Designing a minibinder against a GAF and ANTAR domain protein

The target is a GAF and ANTAR domain-containing protein from Amycolatopsis, and the sequence used here may cover only part of it.

Target sequence: MVIEQELARIYEAIRARALAEGSPVALRHVVQVCQEVLAADGVGVRLKERFGLGEPAYATDPRAERVLELQITVGEGPGLTALRRRFAVLSAELDEPRRFRQWPLFAPAVVEEGLRAVFAFPLATGAASLGVLEIYRESPHSLTDGELDLALTMVQVVTGHLLARVALTASGEAEAIVDERLYRRWRTVHSATGMAAAQLGCPVAEASLRLRAYAYVSGRRLSEVADDVVAGVLRLPPDHPSWQHDDDRDKNDADDRGDESHGGESGRHPE

The starting binder is a 71-residue, three-helix design: DDDDIIDDLEDFVDDMFDFAKDQGDGSIPEELEEEFDELKDRIKDVEDVDEADDARTIINRAIFRVERFLE

In silico complex, binder last:
């Protein structure tokens, strides 16, 4: 098909959205047009930088935001895989057994959200990885050839936008790339991680893993757990359920004196 | 870093080829095999950003064909 006609429509739609808001073109406009062009049930973007987790930069809807966050919480999924390997991860039929084997935590949870396909495309130029564009569908079908062409076109458009914004941010002349609400939320996750690291006496990377493991086991969103840690309502336990230290763990168990209570009754256990 | 990306591209293409053959019981479509061969040759000649981005696009299309093959 004539890609030039589709590209012209894409840029016109992006520009029209920015004009309607009275603002310069921003990531949200590009991603919203991506959703329109591909008839996606949700679209999300994560960026590689910032805090090293592939944090969400924008999502078209609350479900897309939850899917971006879930992958960080469980440490698996098509978006994080595409970020690490720098090539597309195209996952139709998410409710099939091979998908549950591939992502035993991610796939069942997303299927419960009503999604049946996730198509993750790295946003990269040369050797540099900038992030991932994630396209969510309720239909289990693979992309068609035409839809793949449009998705790859949108990858180029989003990548170009990010490159332009990175250059402007470095000069101090650009607005923030990331949606401000998401930026503040992930700042809170970072703060909670730092507080947990100090409280547990461990590296930040280990505290991050512990925070995410706690969120997963308790069935809570990572952002909500982070809020409680920052507020002082929640303190992560000194034992680490998700990894083994060969040296350090037993020194923190000196708090066992609080366990003189009899079996089960007086030990109120926060979740 | 040009050396890191070329190695990563070559490794990924080899892994995808091996995975596709394994899932196809030692058999993959001739068109897909030719696409992998062409891609490996292109990766060896990557010299700049445009060529690397073109190679990535071709790899993404090969991934698409493998996923369709597995369905």
């Amino acid at each position: 098909m004539v890609i030039e006609q589709e590209l012209a429509r894409i840029y016109e739609a992006i520009r029209a959205r920015a004009l309607a808001e009275g603002s310069p073109v921003a990531l949200r406009h590009v991603v919203q047009v991506c959703q329109e062009v591909l008839a996606a049930d949700g679209v999300g973007v994560r960026l590689k930088e910032r805090f090293g987790l592939g944090e969400p930069a924008y999502a078209t809807d609350p479900r897309a935001e939850r899917v971006l966050e879930l992958q960080i919480t469980v440490g698996e999924g098509p978006g994080l895989t595409a970020l690490r390997r720098r090539f597309a991860v195209l996952s139709a039929e998410l409710d099939e057994p091979r998908r549950f084997r591939q992502w035993p935590l991610f796939a069942p949870a997303v299927v419960e959200e009503g999604l049946r396909a996730v198509f993750a495309f790295p946003l990269a130029t040369g050797a540099a990885s900038l992030g991932v564009l994630e396209i969510y569908r309720e239909s289990p079908h693979s992309l068609t050839d035409g839809e793949l062409d449009l998705a790859l076109t949108m990858v180029q458009v989003v990548t170009g936008h990010l490159l332009a914004r990175v250059a402007l941010t470095a000069s101090g002349e650009a607005e923030a790339i990331v949606d401000e609400r998401l930026y503040r939320r992930w700042r809170t996750v970072h703060s909670a991680t730092g507080m947990a690291a100090a409280q547990l006496g461990c590296p930040v990377a280990e505290a991050s893993l512990r925070l995410r493991a706690y969120a997963y086991v308790s069935g809570r969103r990572l952002s909500e757990v982070a809020d409680d840690v920052v507020a002082g309502v929640l303190r992560l336990p000194p034992d680490h359920p998700s990894w083994q230290h060969d040296d350090d763990r037993d020194k923190n168990d000196a708090d066992d004196r609080g366990d003189e209570s009899h079996g089960g009754e007086s030990g109120r256990h926060p979740e | 870093d040009d050396d890191d990306i070329i190695d990563d591209l070559e490794d990924f293409v080899d892994d995808m080829f091996d995975f596709a053959k394994d899932q196809g019981d030692g058999s993959i479509p001739e068109e897909l095999e030719e696409e992998f061969d062409e891609l490996k040759d292109r990766i060896k000649d990557v010299e700049d950003v445009d060529e690397a981005d073109d190679a990535r696009t071709i790899i993404n299309r090969a991934i698409f064909r493998v996923e369709r093959f597995l369905e």

The site includes a stretch from target R85 to L90, a turn from A124 to A127, the basic pair R98 and R99, and a segment from S142 to L152. The binder faces it with helices 1 and 3. Residues numbered above 71 always belong to the target, and all mutations are in the binder. Every structure and outcome here comes from a prediction model, with no binding measured. Each trial is built on, and compared with, the current lead.

1. L9M changes a helix 1 leucine that rests against target F87. Predicted affinity rises sharply, and this variant becomes the current lead. M9 touches the same ring, so the contacts alone do not explain the gain. The flexible, unbranched methionine may simply fit the aromatic surface better.

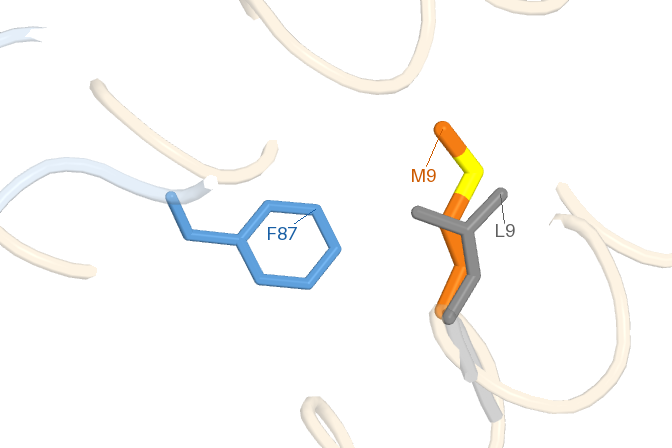
L9M beside target F87, with the old side chain in gray, the new one in orange and target residues in blue. These views use one predicted model apiece and draw its polar contacts as dashes; the discussion ignores those that don't recur across predictions.

2. M16L, F64Y and R68K come together. M16 has no steady target contact, F64 lies against target L90, L143, T144, D145 and L148, and R68 forms a salt bridge with D145. Predicted binding is improved, and all three are carried forward. Y64 keeps most of the packing and adds hydrogen bonds to D145 and to the backbone of L143 and D145. K68 only grazes S142 and L143, and L16 makes no lasting contact. A hydroxyl at the polar rim of a greasy patch is a plausible benefit, though it is not tested separately.

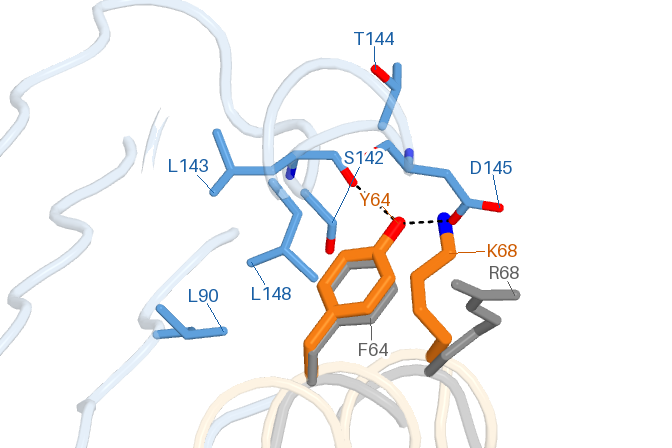
F64Y and R68K near target L90, S142, L143, T144, D145 and L148.

3. L70T replaces a helix 3 leucine with no steady target contact. Predicted binding is essentially unchanged, so the current lead stands. T70 also stays clear of the target, which probably explains the indifference. Elsewhere, binder V49 settles against G126.

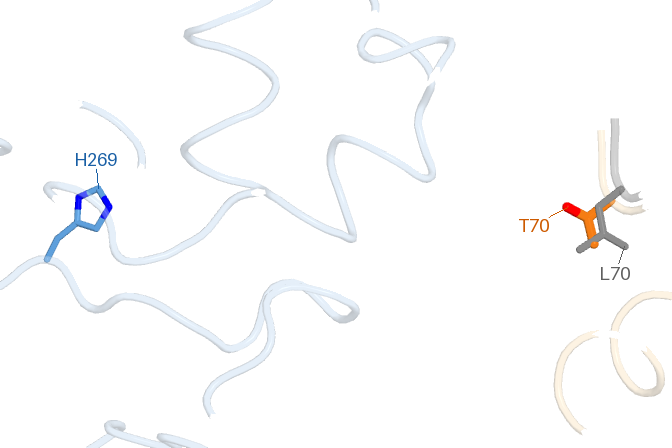
L70T, with target H269 drawn.

4. D8N, F12W and L70H are combined. Binder D8 pairs with target R86, F12 lies on R85 and F87, and L70 has no regular partner. The variant ranks far worse and is dropped. N8 loses the salt bridge, W12 moves onto R86, and H70 merely brushes R98. Binder M9 and R56 both lose F87, and R56 also loses a hydrogen bond to the R86 backbone. The lost charge, the larger ring or both may unsettle the packing around F87.

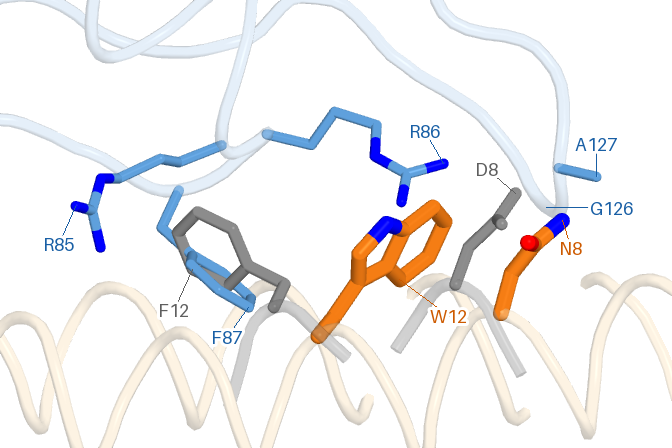
F12W and D8N near target R85, R86, F87, G126 and A127, with the old binder laid onto the new pose.

5. D1S, I5F and D53N come next. Binder D1 grazes target A127, I5 rests on it, and D53 sits against T125, hydrogen bonding to it and to the G126 backbone. The set outperforms the current lead in silico and replaces it. F5 spreads across R86, F87, G126 and A127, N53 keeps the aspartate's contacts, and S1 has no steady partner. Binder R56 gives up its bond to the R86 backbone. The broad aromatic ring may drive the gain, but removing two negative charges could also contribute.

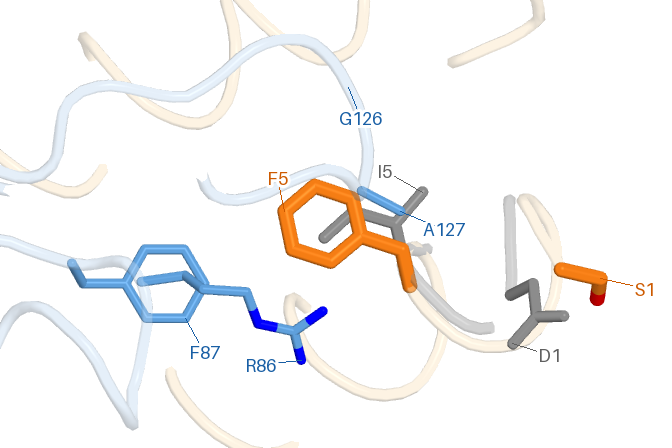
I5F and D1S near target R86, F87, G126 and A127.

6. V49D, A52V and N60T all fall in helix 3. V49 lightly touches target T125 and G126, A52 skims G126, and N60 lies on A88 and hydrogen bonds to its backbone. Predicted affinity holds about level, and none is kept. D49 and V52 press on G126, while T60 trades the hydrogen bond for packing on F121 and L152. The gains may be offset by losses elsewhere, as binder F5 leaves G126, N53 loosens against T125, and R56 leaves F87.

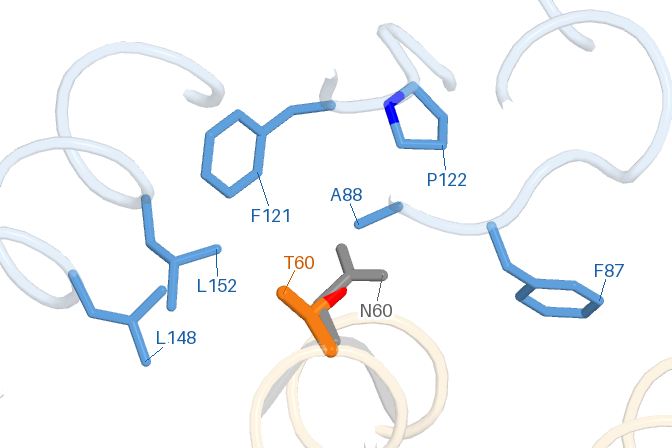
N60T among target F87, A88, F121, P122, L148 and L152.

7. I6V, D48N and A52V alter two residues without steady target contacts and an alanine that skims target G126. The variant ranks about the same, leaving the current lead in place. V6 and N48 remain uninvolved, and V52 meets G126. Binder R56 regains its bond to the R86 backbone, while N53 loses its packing on T125. Extra bulk beside G126 seems to offer little.

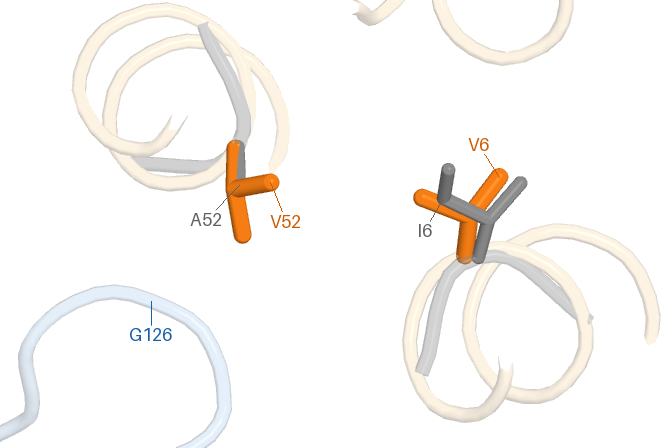
A52V and I6V, with target G126.

8. K21D, K40L and V49D change lysines in helices 1 and 2, neither in steady contact with the target, and the valine near target T125 and G126. Predicted binding is greatly reduced, and the variant is discarded. The model cannot place the binder reliably, so no new contacts can be read. Since V49D was tolerated in trial 6, suspicion falls on the lysine mutations. These may disturb the fold or push an already acidic binder further negative.

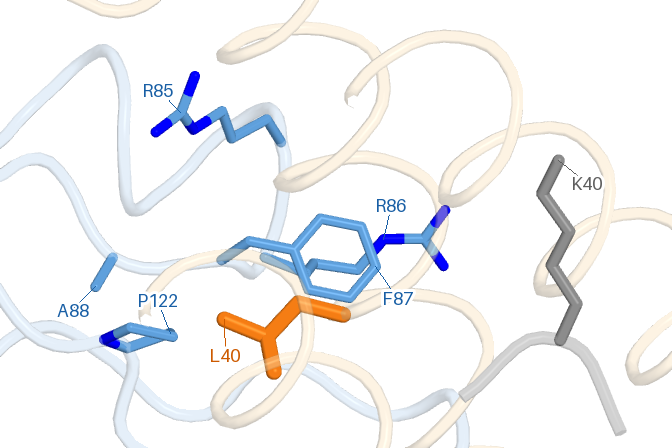
K40L with target R85, R86, F87, A88 and P122, the variant laid onto the earlier design's pose.

9. N60T alone replaces the asparagine that hydrogen bonds to the backbone of target A88. Predicted binding is about unchanged, and N60 stays. T60 again touches A88, F121 and L152, while binder R56 and I63 slip off F87. The added nonpolar contact appears to roughly balance what is lost.

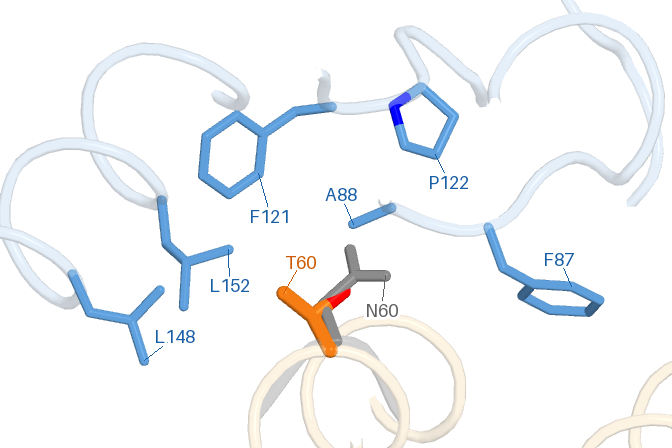
N60T with target F87, A88, F121, P122, L148 and L152.

10. F5M, D8N and R56E are tried together. F5 covers target R86, F87, G126 and A127, and D8 pairs with R86. Binder R56 lies along F87 and A124 and hydrogen bonds to the G126 backbone. Predicted affinity falls steeply, so the set is rejected. M5 retains only G126 and A127, N8 has no salt bridge, and E56 keeps only F87. Glutamate cannot donate a hydrogen bond to a backbone carbonyl as arginine can, but any of these losses could matter.

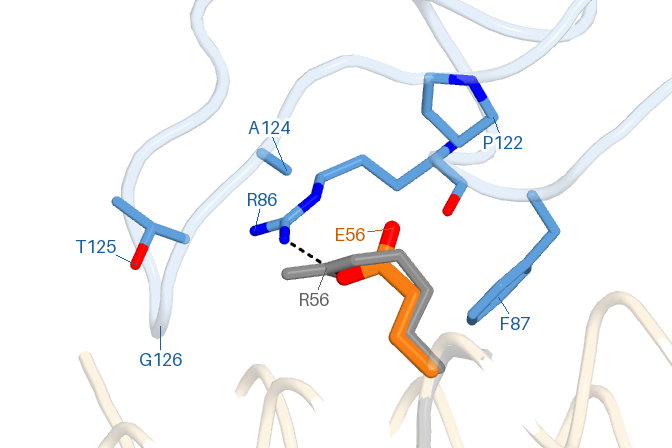
R56E near target R86, F87, P122, A124, T125 and G126.

11. N60V, I63T and Y64W rework helix 3. N60 bonds to the target A88 backbone, I63 covers F87, A88 and L90, and Y64 packs between L90 and L148 while bonding to L143 and D145. The combination is expected to hurt and is not adopted. V60 packs much as threonine did, T63 holds only L90, and W64 bonds to L143 but no longer to D145. Binder R56 swaps F87 for the R86 backbone. Thinner cover over F87 and the missing hydroxyl are both plausible costs.

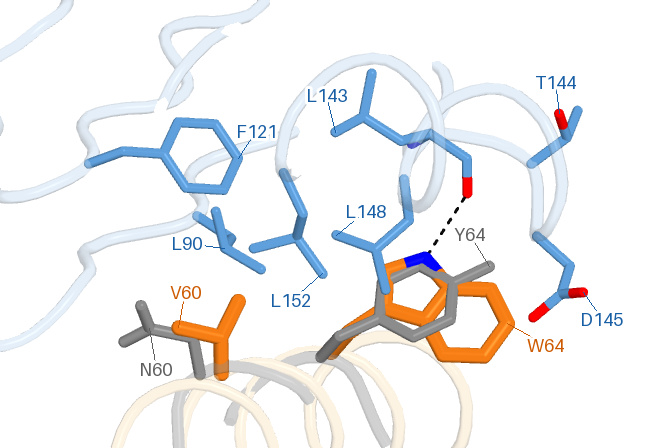
Y64W and N60V among target L90, F121, L143, T144, D145, L148 and L152.

12. F5L, R56Y and K68R replace the ring spanning target R86, F87, G126 and A127, the arginine on F87, A124 and G126, and the lysine grazing S142 and L143. The variant underperforms in silico, and the current lead remains. L5 reaches only G126. Y56 preserves the arginine's contacts and adds a hydrogen bond to R86, while R68 forms a salt bridge with D145. Reduced packing at position 5, or lost charge at 56, may outweigh these additions.

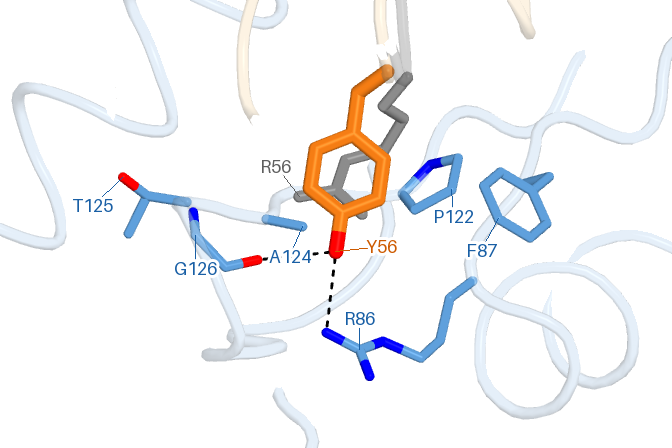
R56Y beside target R86, F87, P122, A124, T125 and G126.

13. D8K, R61I and E67L each alter a charged residue. Binder D8 pairs with target R86, R61 pairs with D149 and leans on L152, and E67 bridges R98 and R99. Predicted binding is severely reduced, and nothing is retained. No trustworthy pose emerges. Removing these salt bridges and placing a lysine near R86 probably spoils the charge match, although the individual costs are unknown.

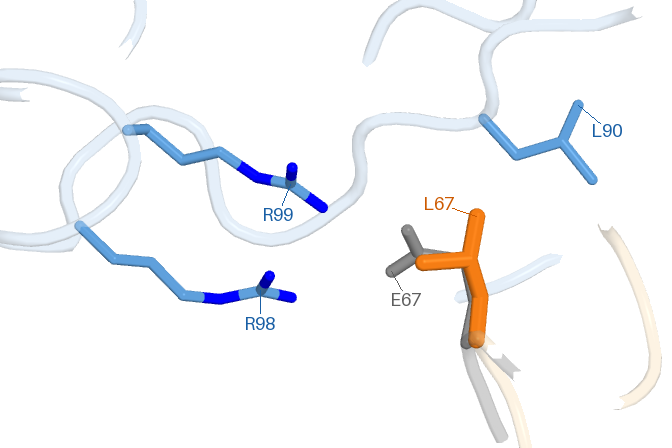
E67L with target L90, R98 and R99, the variant laid onto the earlier design's pose.

14. R56M alone changes the arginine that contacts target F87, A124 and the G126 backbone. It ranks worse, so R56 stays. M56 still touches F87 but loses A124 and the hydrogen bond, and binder F5 comes off F87. A long nonpolar chain apparently cannot replace one that also has a charged, hydrogen-bonding tip.

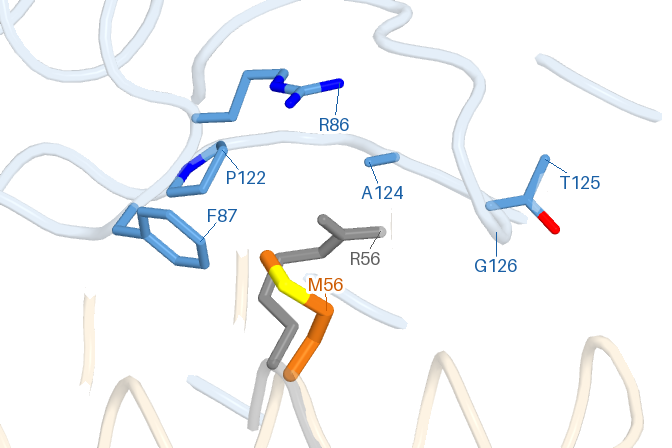
R56M near target R86, F87, P122, A124, T125 and G126.

15. K68R alone restores the starting residue where lysine grazes target S142 and L143. Predicted affinity hardly moves, and K68 is retained. R68 hydrogen bonds to the L143 backbone without evident benefit. This suggests that the gain in trial 2 came from its other mutations, as did the loss in trial 12.

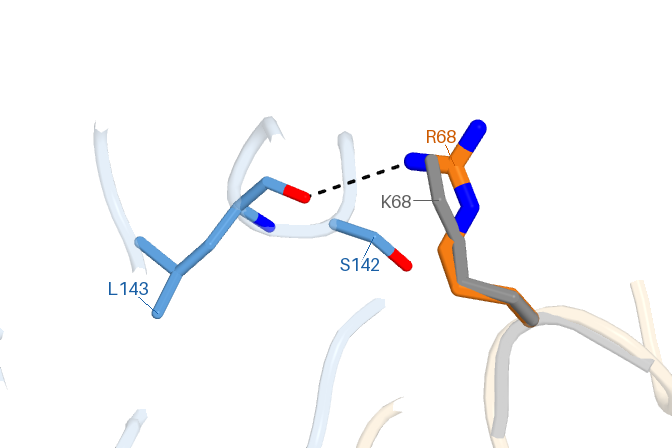
K68R beside target S142 and L143.

16. R56L, R61S and K68E replace three basic residues of helix 3. R56 engages target F87, A124 and G126, R61 engages D149 and L152, and K68 lies near S142 and L143. The design ranks far worse and is set aside. Its placement is too uncertain to assign contacts. Losing both arginines while adding negative charge near target D145 is a likely explanation.

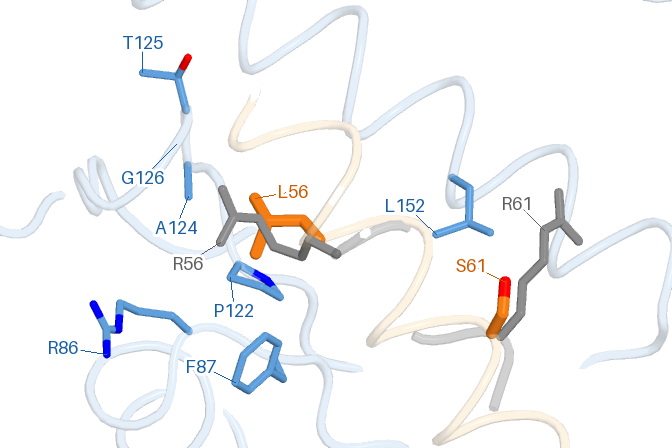
R56L and R61S with target R86, F87, P122, A124, T125, G126 and L152, the variant laid onto the earlier design's pose.

17. E33L changes a helix 2 glutamate with no steady target contact. Predicted binding is much the same, and the mutation is not kept. L33 also lies away from the interface, which probably accounts for the result.

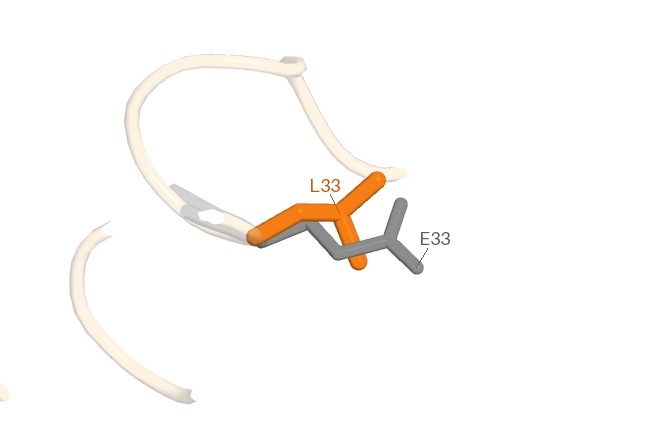
E33L, with no target residue close enough to be drawn.

The best design overall is the one from trial 5, carrying D1S, I5F, L9M, M16L, D53N, F64Y and R68K. It ranks far better than the start, and its interface is predicted with confidence.

Final sequence: SDDDFIDDMEDFVDDLFDFAKDQGDGSIPEELEEEFDELKDRIKDVEDVDEANDARTIINRAIYRVEKFLE

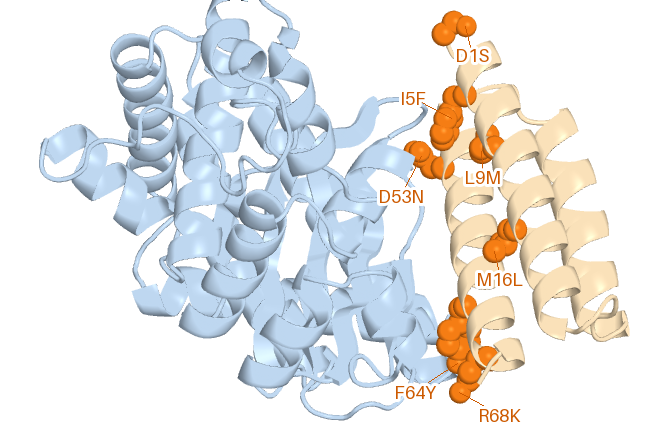
The final complex, with the target in pale blue, the binder in pale orange and side chains that differ from the start as orange spheres.

The predictions favor a binder that surrounds target F87 with nonpolar side chains: F5, M9, F12, I59 and I63. Methionine at 9 gives the only gain isolated by a single mutation. At 56, arginine is preferred over methionine, probably because it both packs and bonds to the G126 backbone. N53 supplies hydrogen bonds at T125 and G126, position 60 accepts asparagine or threonine, and Y64 suits the partly polar pocket between L90 and D145.

Around this core, the predictions favor complementary charges: binder D8 opposite target R86, R61 opposite D149, and E67 opposite R98 and R99. They disfavor removing these pairs, replacing the rings at 5, 12 or 64, shrinking I63, or losing lysines 21 and 40, though all of that evidence comes from combined mutations. E33L, L70T and exchanging lysine for arginine at 68 make little predicted difference.